Shaping a minibinder for a Streptomyces STAS domain

How does a small protein grip a surface where hydrophobic patches lie among charged arginines? It has to cover the nonpolar parts while leaving the charges either paired or in water. That is the problem posed by this largely helical site on a STAS domain-containing protein from Streptomyces. All structures and changes in binding here are computed, not measured.

The target sequence: MPPARSAADPPRGATSRSPGSALRIHRPDGATVLELHGEIDIAAANRCLPEFDAATGTPGARVVVDLTHVTFFDCSGLRLLCRAHRRLLDLDGRLTVVCAQPLTLRVLRAARLMAVLRPVATLEQALAPATGPASGPPPAPSRTGAARGRP

The starting binder, 91 residues long: MVDLDDVRIYRAELGGKSYLVQLRKSKRRAAVAPLDDLDDVIRVTDDEDSVIDFLRSLGFSVRFLDDEEIDRLSREDVTERAVVLVYRRRR

Backbone model:
């Protein structure tokens, strides 16, 4: 059995830089979870790109990009998502995006990526068995989706 | 913690080219991304009015996207066109 890397493990390949952004990586149930923290601007996206490329370069890979802890996401972060999506499609893999943050969802909507990326509200949803890879509308987030959209 | 009111999103168009422009008022920062090729992001800093005026001076039609317009765009963007834009650099 591989060593338990649950709550206290230092992430492999993760940056130790804490001001502004961080990337944490863990591998539950055969999926690779790329967990972003903080503010994702062009510098943060560039720092994350090598780990995104490493995770999305394996045939059949299941990759989850978890944006739950992102506090700001500008359109430079779209590159990470779109590149990961394309690379996994080319290799018969699967990308799932976890996002319930209203500000980040606005960027995805404005970029017309909701139908492409179909984000789910929680990591638990992302790790659940899929019912159909590219069919049907995205699931409606129950509680987290209801809190968004107050101008 | 970033407030929803701190961020403005615009769509800039000229000819067949479209860009997403995102302004962050509290930081006086702008990010510009081509919607035709999301691997190519242009970051523009400084005054948000300067970015919009600059794009208009180049001939872009620039419009603010409020929440209703963003919701409309999201519903319209269920097509193969969004998938094609994601793949354009590889074809």
């Amino acid at each position: 059995m591989p060593p338990a890397r649950s709550a206290a493990d230092p992430p492999r390949g993760a940056t130790s830089r804490s001001p502004g952004s961080a990337l944490r990586i863990h591998r539950p149930d055969g999926a690779t979870v790329l967990e972003l923290h903080g503010e994702i601007d062009i510098a943060a996206a560039n720092r994350c790109l090598p780990e995104f490329d490493a995770a999305t370069g394996t045939p059949g890979a299941r990759v989850v990009v978890d944006l739950t802890h992102v506090t700001f996401f500008d359109c430079s972060g779209l590159r990470l998502l779109c590149r990961a999506h394309r690379r996994l499609l080319d290799l018969d893999g699967r990308l799932t995006v976890v996002c319930a943050q209203p500000l980040t969802l606005r960027v995805l909507r404005a970029a017309r990526l909701m139908a492409v990326l179909r984000p789910v509200a929680t990591l638990e949803q992302a790790l659940a068995p899929a019912t159909g890879p590219a069919s049907g509308p995205p699931p409606a987030p129950s509680r987290t989706g209801a809190a968004r959209g107050r101008p | 913690m970033v407030d929803l009111d701190d961020v403005r999103i615009y769509r800039a168009e000229l000819g067949g080219k479209s860009y997403l422009v995102q302004l962050r008022k509290s930081k006086r920062r702008a990010a510009v991304a081509p919607l035709d090729d999301l691997d190519d992001v242009i970051r523009v800093t400084d005054d948000e009015d300067s970015v919009i005026d600059f794009l208009r001076s180049l001939g872009f039609s620039v419009r603010f996207l409020d929440d209703e317009e963003i919701d409309r765009l999201s519903r319209e963007d269920v097509t193969e066109r969004a998938v094609v834009l994601v793949y354009r650099r590889r074809r």

At the outset, the binder's strands lie across target Phe72 to Cys75 and the helix bearing Arg106 and Ala110, while a loop reaches target Leu78 and Cys82. Each step makes substitutions in the current lead, the best binder so far.

We begin with Val32His+Tyr87Met, predicted to bind far more loosely than the starting design. Binder Val32, on the third strand, only grazes target Cys75, while Tyr87, on the third helix, rests against target His85 and Arg86. The variant has no reliable pose, so we cannot say which change hurts.

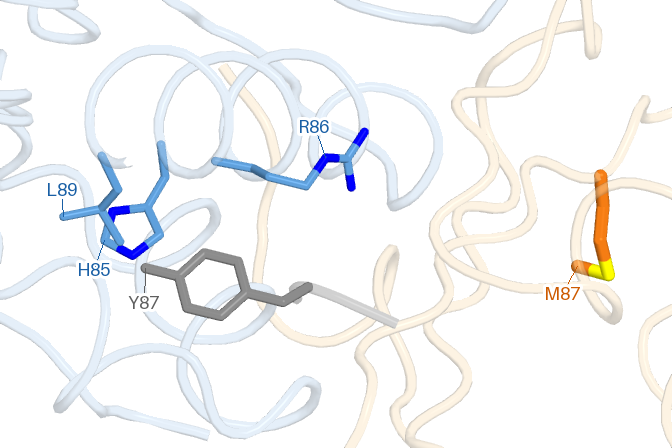
Tyr87Met overlaid on the earlier pose near target His85, Arg86 and Leu89, with the old side chain gray, the new one orange and target residues blue. Throughout, dashed lines are the polar contacts of just the one model drawn; some don't hold up in repeat predictions, and the text doesn't count them.

With Asp39Leu+Asp67Met, computed affinity falls steeply. Binder Asp39, in a loop, and Asp67, on the second helix, form salt bridges to target Arg86 and Arg106, respectively. Neutral replacements cannot pair those charges, which may be why no convincing complex emerges.

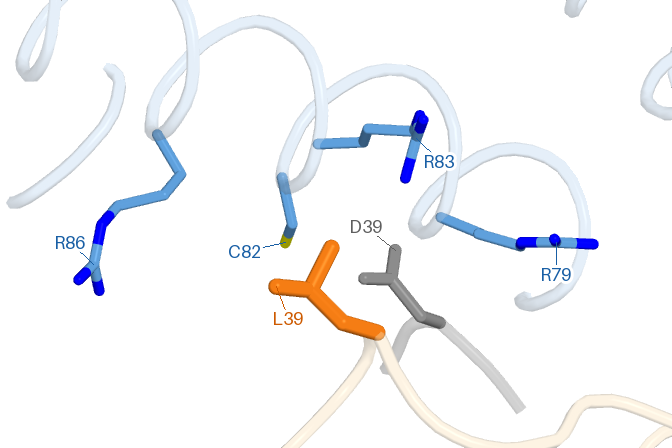
Asp39Leu beside target Arg79, Cys82, Arg83 and Arg86.

Put simply, Met1Asn+Leu38Phe is predicted to make the binder stick much more tightly, and it becomes the current lead. Position 1 has no lasting contact either way. In the binder's loop, Leu38 touches target Leu78, Cys82 and Leu113; Phe38 keeps the first two and trades Leu113 for Arg79 and Ala111. The broad ring plausibly fills the space between helices better, though it is not tested alone.

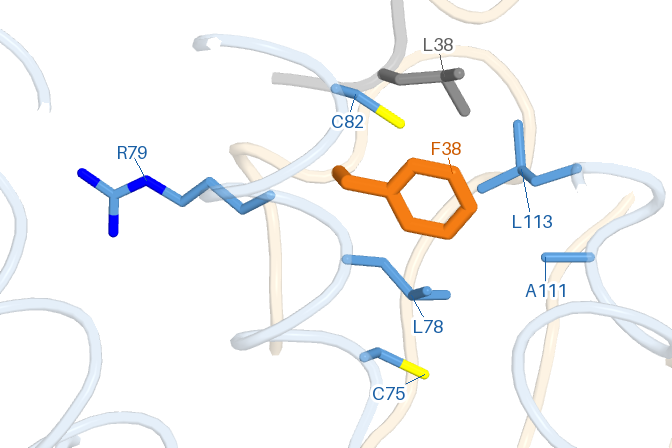
Leu38Phe among target Leu78, Arg79, Cys82, Ala111 and Leu113.

Next comes Val78Leu+Tyr87Phe, modelled as looser than the current lead. The longer loop residue at 78 adds target Met114 to its contact with Ala115, and neither ring at 87 now holds a steady contact. Binder Val7 loses target Leu103, perhaps offsetting the gain.

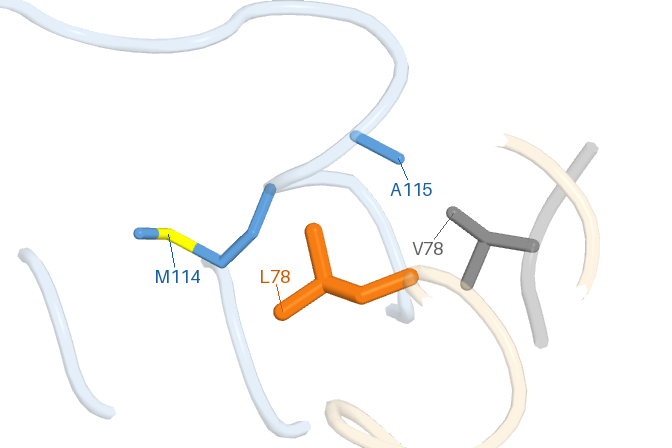
Val78Leu near target Met114 and Ala115, with the old binder overlaid on the new pose.

In silico, Ile9Leu+Ala31Ser lowers affinity sharply. On the first strand, Leu9 retains target Arg106 and Val107 but loses Ala110. On the third, Ser31 adds a hydrogen bond to the backbone of target Cys75. However, the pose shifts, and binder Val7 and Arg81 lose hydrogen bonds, which may outweigh the new one.

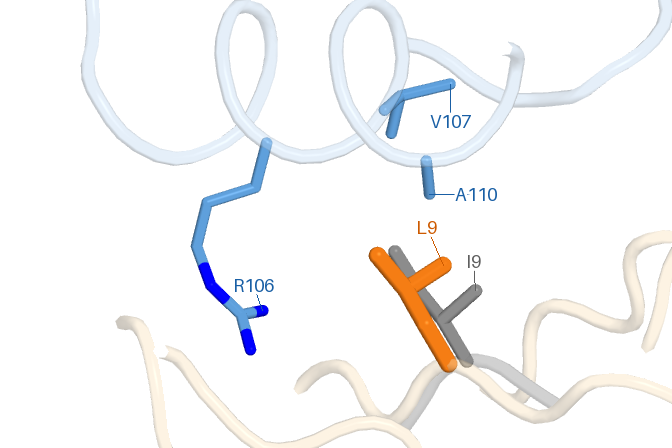
Ile9Leu beside target Arg106, Val107 and Ala110.

Asp71Lys+Leu85Val is expected to make the binder stick less tightly. Neither helical position holds on to the target before or after, so the contacts leave this unexplained.

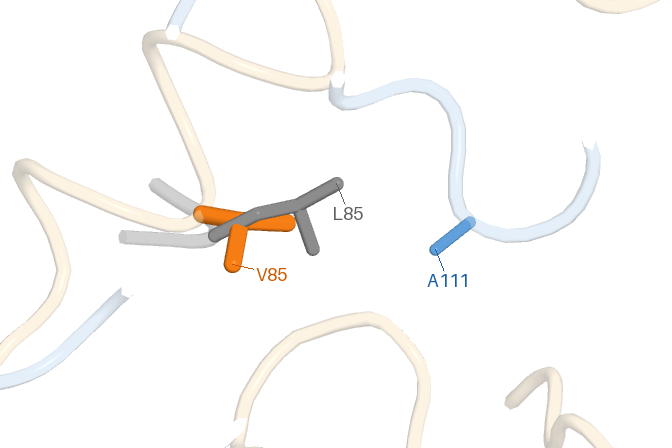
Leu85Val near target Ala111.

Now take Ile9Val+Ile70Leu, predicted to be looser than the current lead. The shorter Val9 keeps target Ala110 but gives up Arg106 and Val107. Leu70, on the second helix, adds target Arg106 to Arg109 and Ala110, apparently too little to make up for the lost packing.

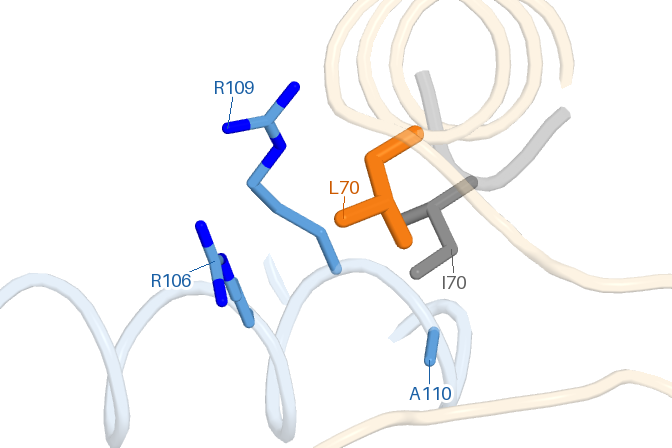
Ile70Leu beside target Arg106, Arg109 and Ala110.

For Gln22Leu+Asp39Glu, computed affinity drops a long way. Binder Gln22, on the second strand, hydrogen-bonds to the backbone of target Phe73, and Asp39 now leans on target Arg79. Leucine cannot make that bond and glutamate moves the charge outward, but without a trustworthy pose the cause stays open.

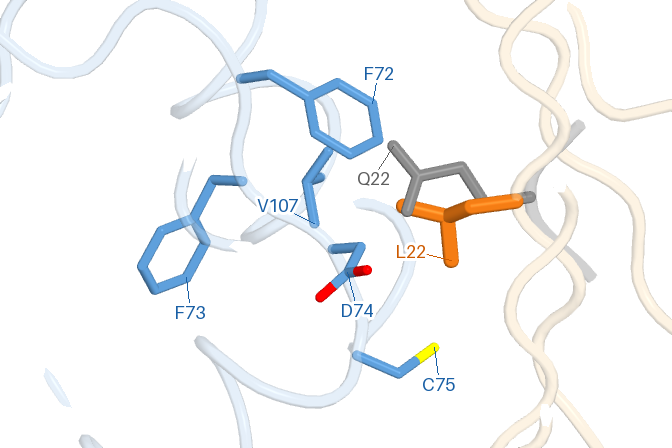
Gln22Leu among target Phe72, Phe73, Asp74, Cys75 and Val107.

In plain terms, Phe38Met+Arg89His greatly weakens the predicted grip. Of the ring's partners, Met38 keeps only target Cys82, while His89, in the binder's tail, loses target Arg86. The pose also shifts, consistent with Phe38 acting as an anchor.

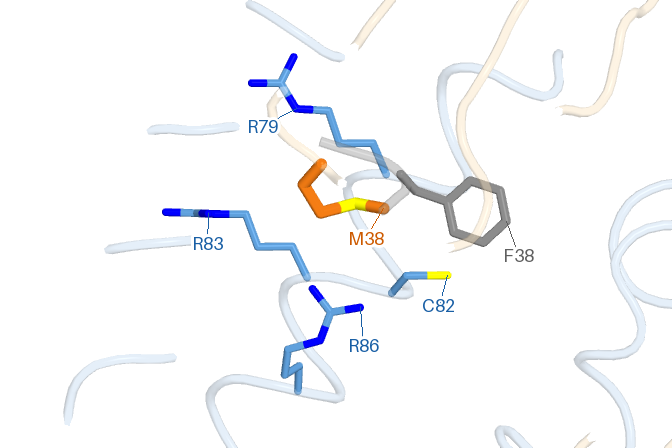
Phe38Met near target Arg79, Cys82, Arg83 and Arg86, with the old binder overlaid on the new pose.

Consider Phe38Glu+Leu85Ala, modelled as looser than the current lead. Glu38 engages target Arg79 and Arg83 and forms a salt bridge with Arg86, but leaves Leu78, Cys82 and Ala111 as the pose moves. Binder position 85 stays disengaged. Charge pairing seems a poor exchange for nonpolar packing here.

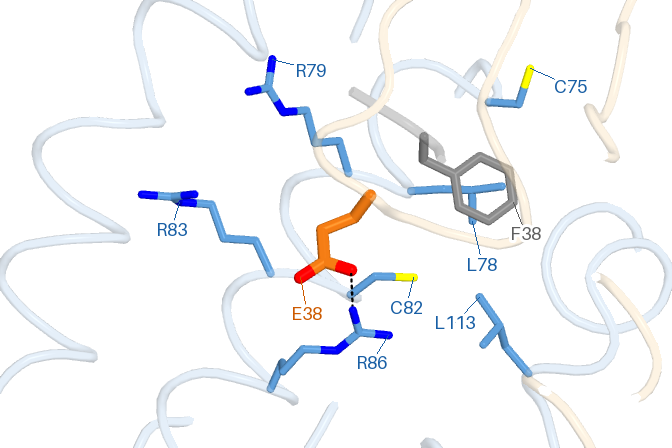
Phe38Glu among target Leu78, Arg79, Cys82, Arg83 and Arg86.

In silico, the affinity of Arg24Ser+Arg81Met declines steeply. On the second strand, Ser24 loses the salt bridge to target Glu39, although binder Lys27 takes it up. On the third helix, Met81 loses hydrogen bonds to the backbone of target Ala111 and Arg112. Binder Arg81 may therefore be useful despite the like charge beside it.

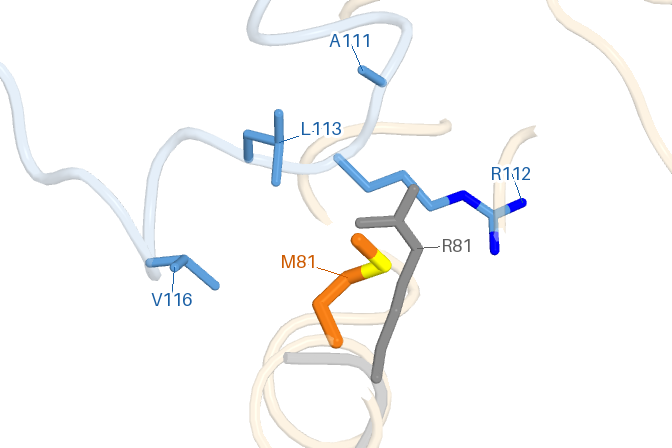
Arg81Met near target Ala111, Arg112, Leu113 and Val116.

Arg24Tyr+Tyr87Ile is predicted to make the binder stick far less tightly. Tyr24 still meets target Phe72 but again leaves Glu39 to binder Lys27, and position 87 makes no stable contact. Both replacements of Arg24 suggest that its salt bridge is hard to make up for, though neither is tested alone.

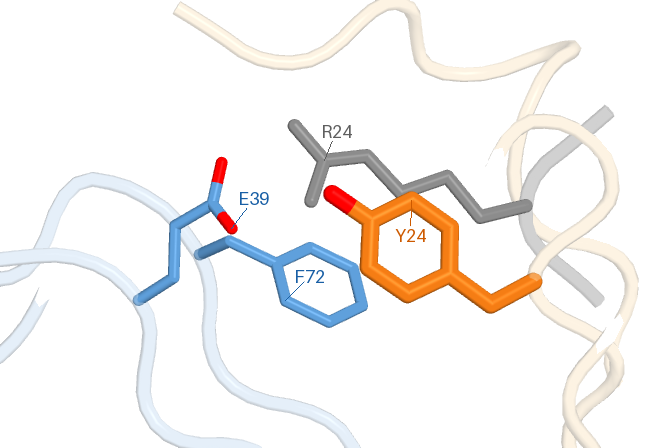
Arg24Tyr beside target Glu39 and Phe72.

We turn to Ala31Thr+Arg88Gly, predicted to be tighter and carried forward as the current lead. Thr31 keeps alanine's contacts with target Asp74 and Cys75 and adds a hydrogen bond to the Cys75 backbone. Gly88, in the tail, merely brushes target Arg86. Serine at 31 makes the same bond in a losing variant, so threonine's extra methyl group or the accompanying substitutions may make the difference.

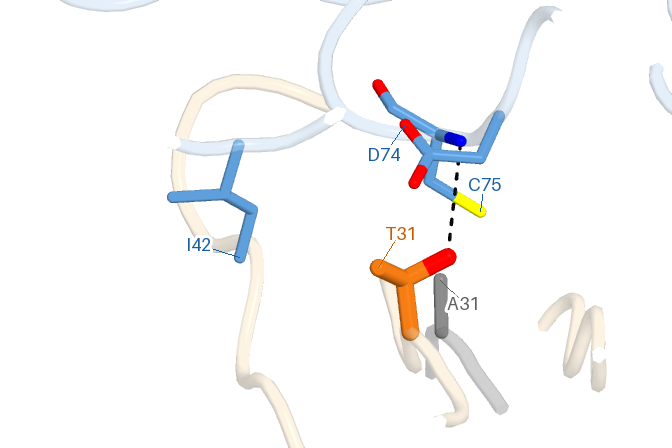
Ala31Thr beside target Ile42, Asp74 and Cys75.

With Gln22Val+Leu73Val, computed affinity improves, and this becomes the current lead. Val22 gives up the hydrogen bond to target Phe73 but stays against Asp74, while Val73, on the binder's second helix, only skims the surface. Elsewhere, binder Arg11 gains a hydrogen bond to the backbone of target Ala110. Beta-branched valine may suit the strand better than glutamine or leucine, but the paired changes prevent a clean comparison.

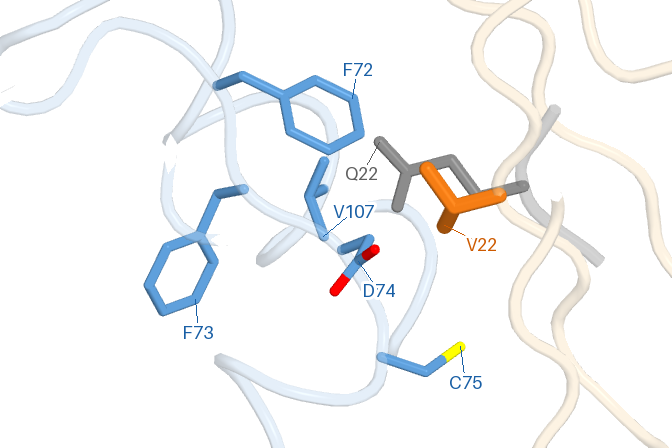
Gln22Val among target Phe72, Phe73, Asp74, Cys75 and Val107.

Put simply, Val7Ile+Leu65His is expected to loosen binding greatly. Ile7, on the first strand, adds target Leu103 to Phe72, while loop residue 65 loses only a faint touch on target Ala110. These contacts hardly explain so large a drop.

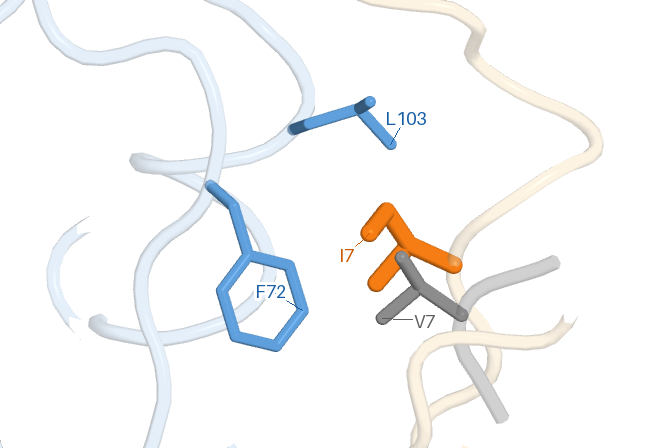
Val7Ile beside target Phe72 and Leu103.

Then we have Val32Tyr+Asp77Pro, modelled as far looser than the current lead. Tyr32, like valine, scarcely reaches target Cys75. Loop residue 77 goes from grazing target Arg112 to hydrogen-bonding with it through the backbone, but binder Arg11 loses its bond to target Ala110. The bulky ring or rigid proline might also strain the binder.

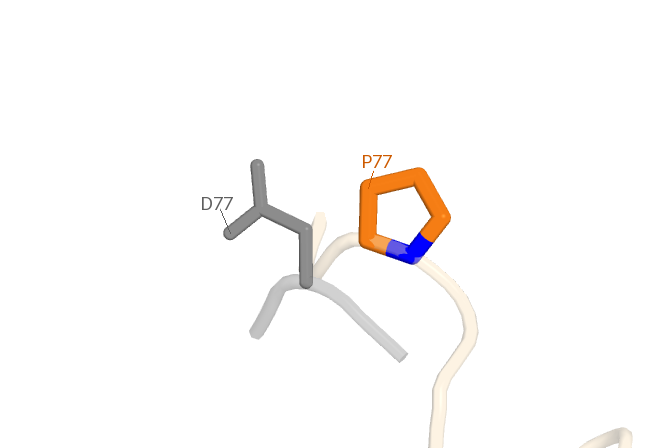
Asp77Pro, with no target residue close enough to be drawn.

In silico, Ile9Leu+Val32Tyr reduces affinity. Leu9 again loses target Ala110, and Tyr32 remains at the margin of target Cys75. Isoleucine's shape seems to fit this patch better, although Tyr32 could share the blame.

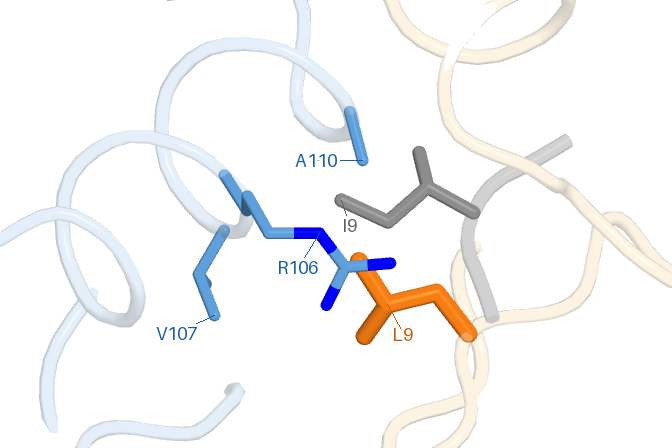
Ile9Leu near target Arg106, Val107 and Ala110.

The best design overall thus carries Met1Asn+Gln22Val+Ala31Thr+Leu38Phe+Leu73Val+Arg88Gly. It has a confidently modelled interface and is predicted to bind far better than the start.

Its sequence: NVDLDDVRIYRAELGGKSYLVVLRKSKRRATVAPLDDFDDVIRVTDDEDSVIDFLRSLGFSVRFLDDEEIDRVSREDVTERAVVLVYGRRR

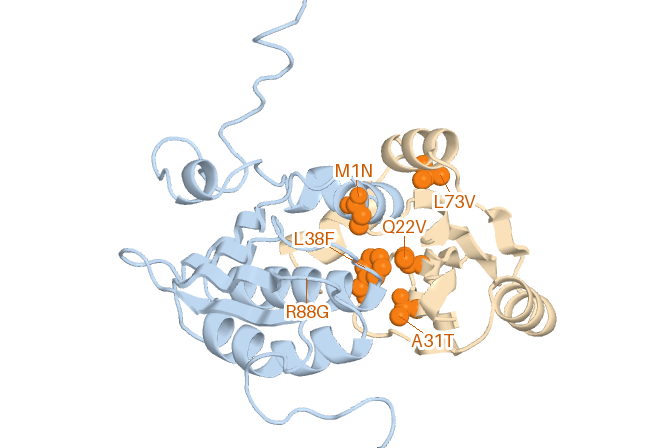
The final complex, with the target pale blue, the binder pale orange and side chains that differ from the start as orange spheres.

So what does this target want? Bearing in mind that every substitution comes paired with another, the predictions favor an aromatic ring at binder position 38, against target Leu78, Cys82 and Ala111. On the binder's strands they favor beta-branched residues: Ile9 spanning target Arg106, Val107 and Ala110, Val22 against target Asp74, and Thr31 bonding to the backbone of target Cys75. Around these, they favor keeping binder Asp39 and Asp67 opposite the target's arginines, binder Arg24 opposite target Glu39, and binder Arg81 within reach of the target's backbone.

They disfavor removing those charges, exchanging the ring at 38 for a flexible or acidic chain, reshaping Ile9, or putting a ring at 32. Nor is an added contact enough, since several variants gain one and still lose predicted affinity.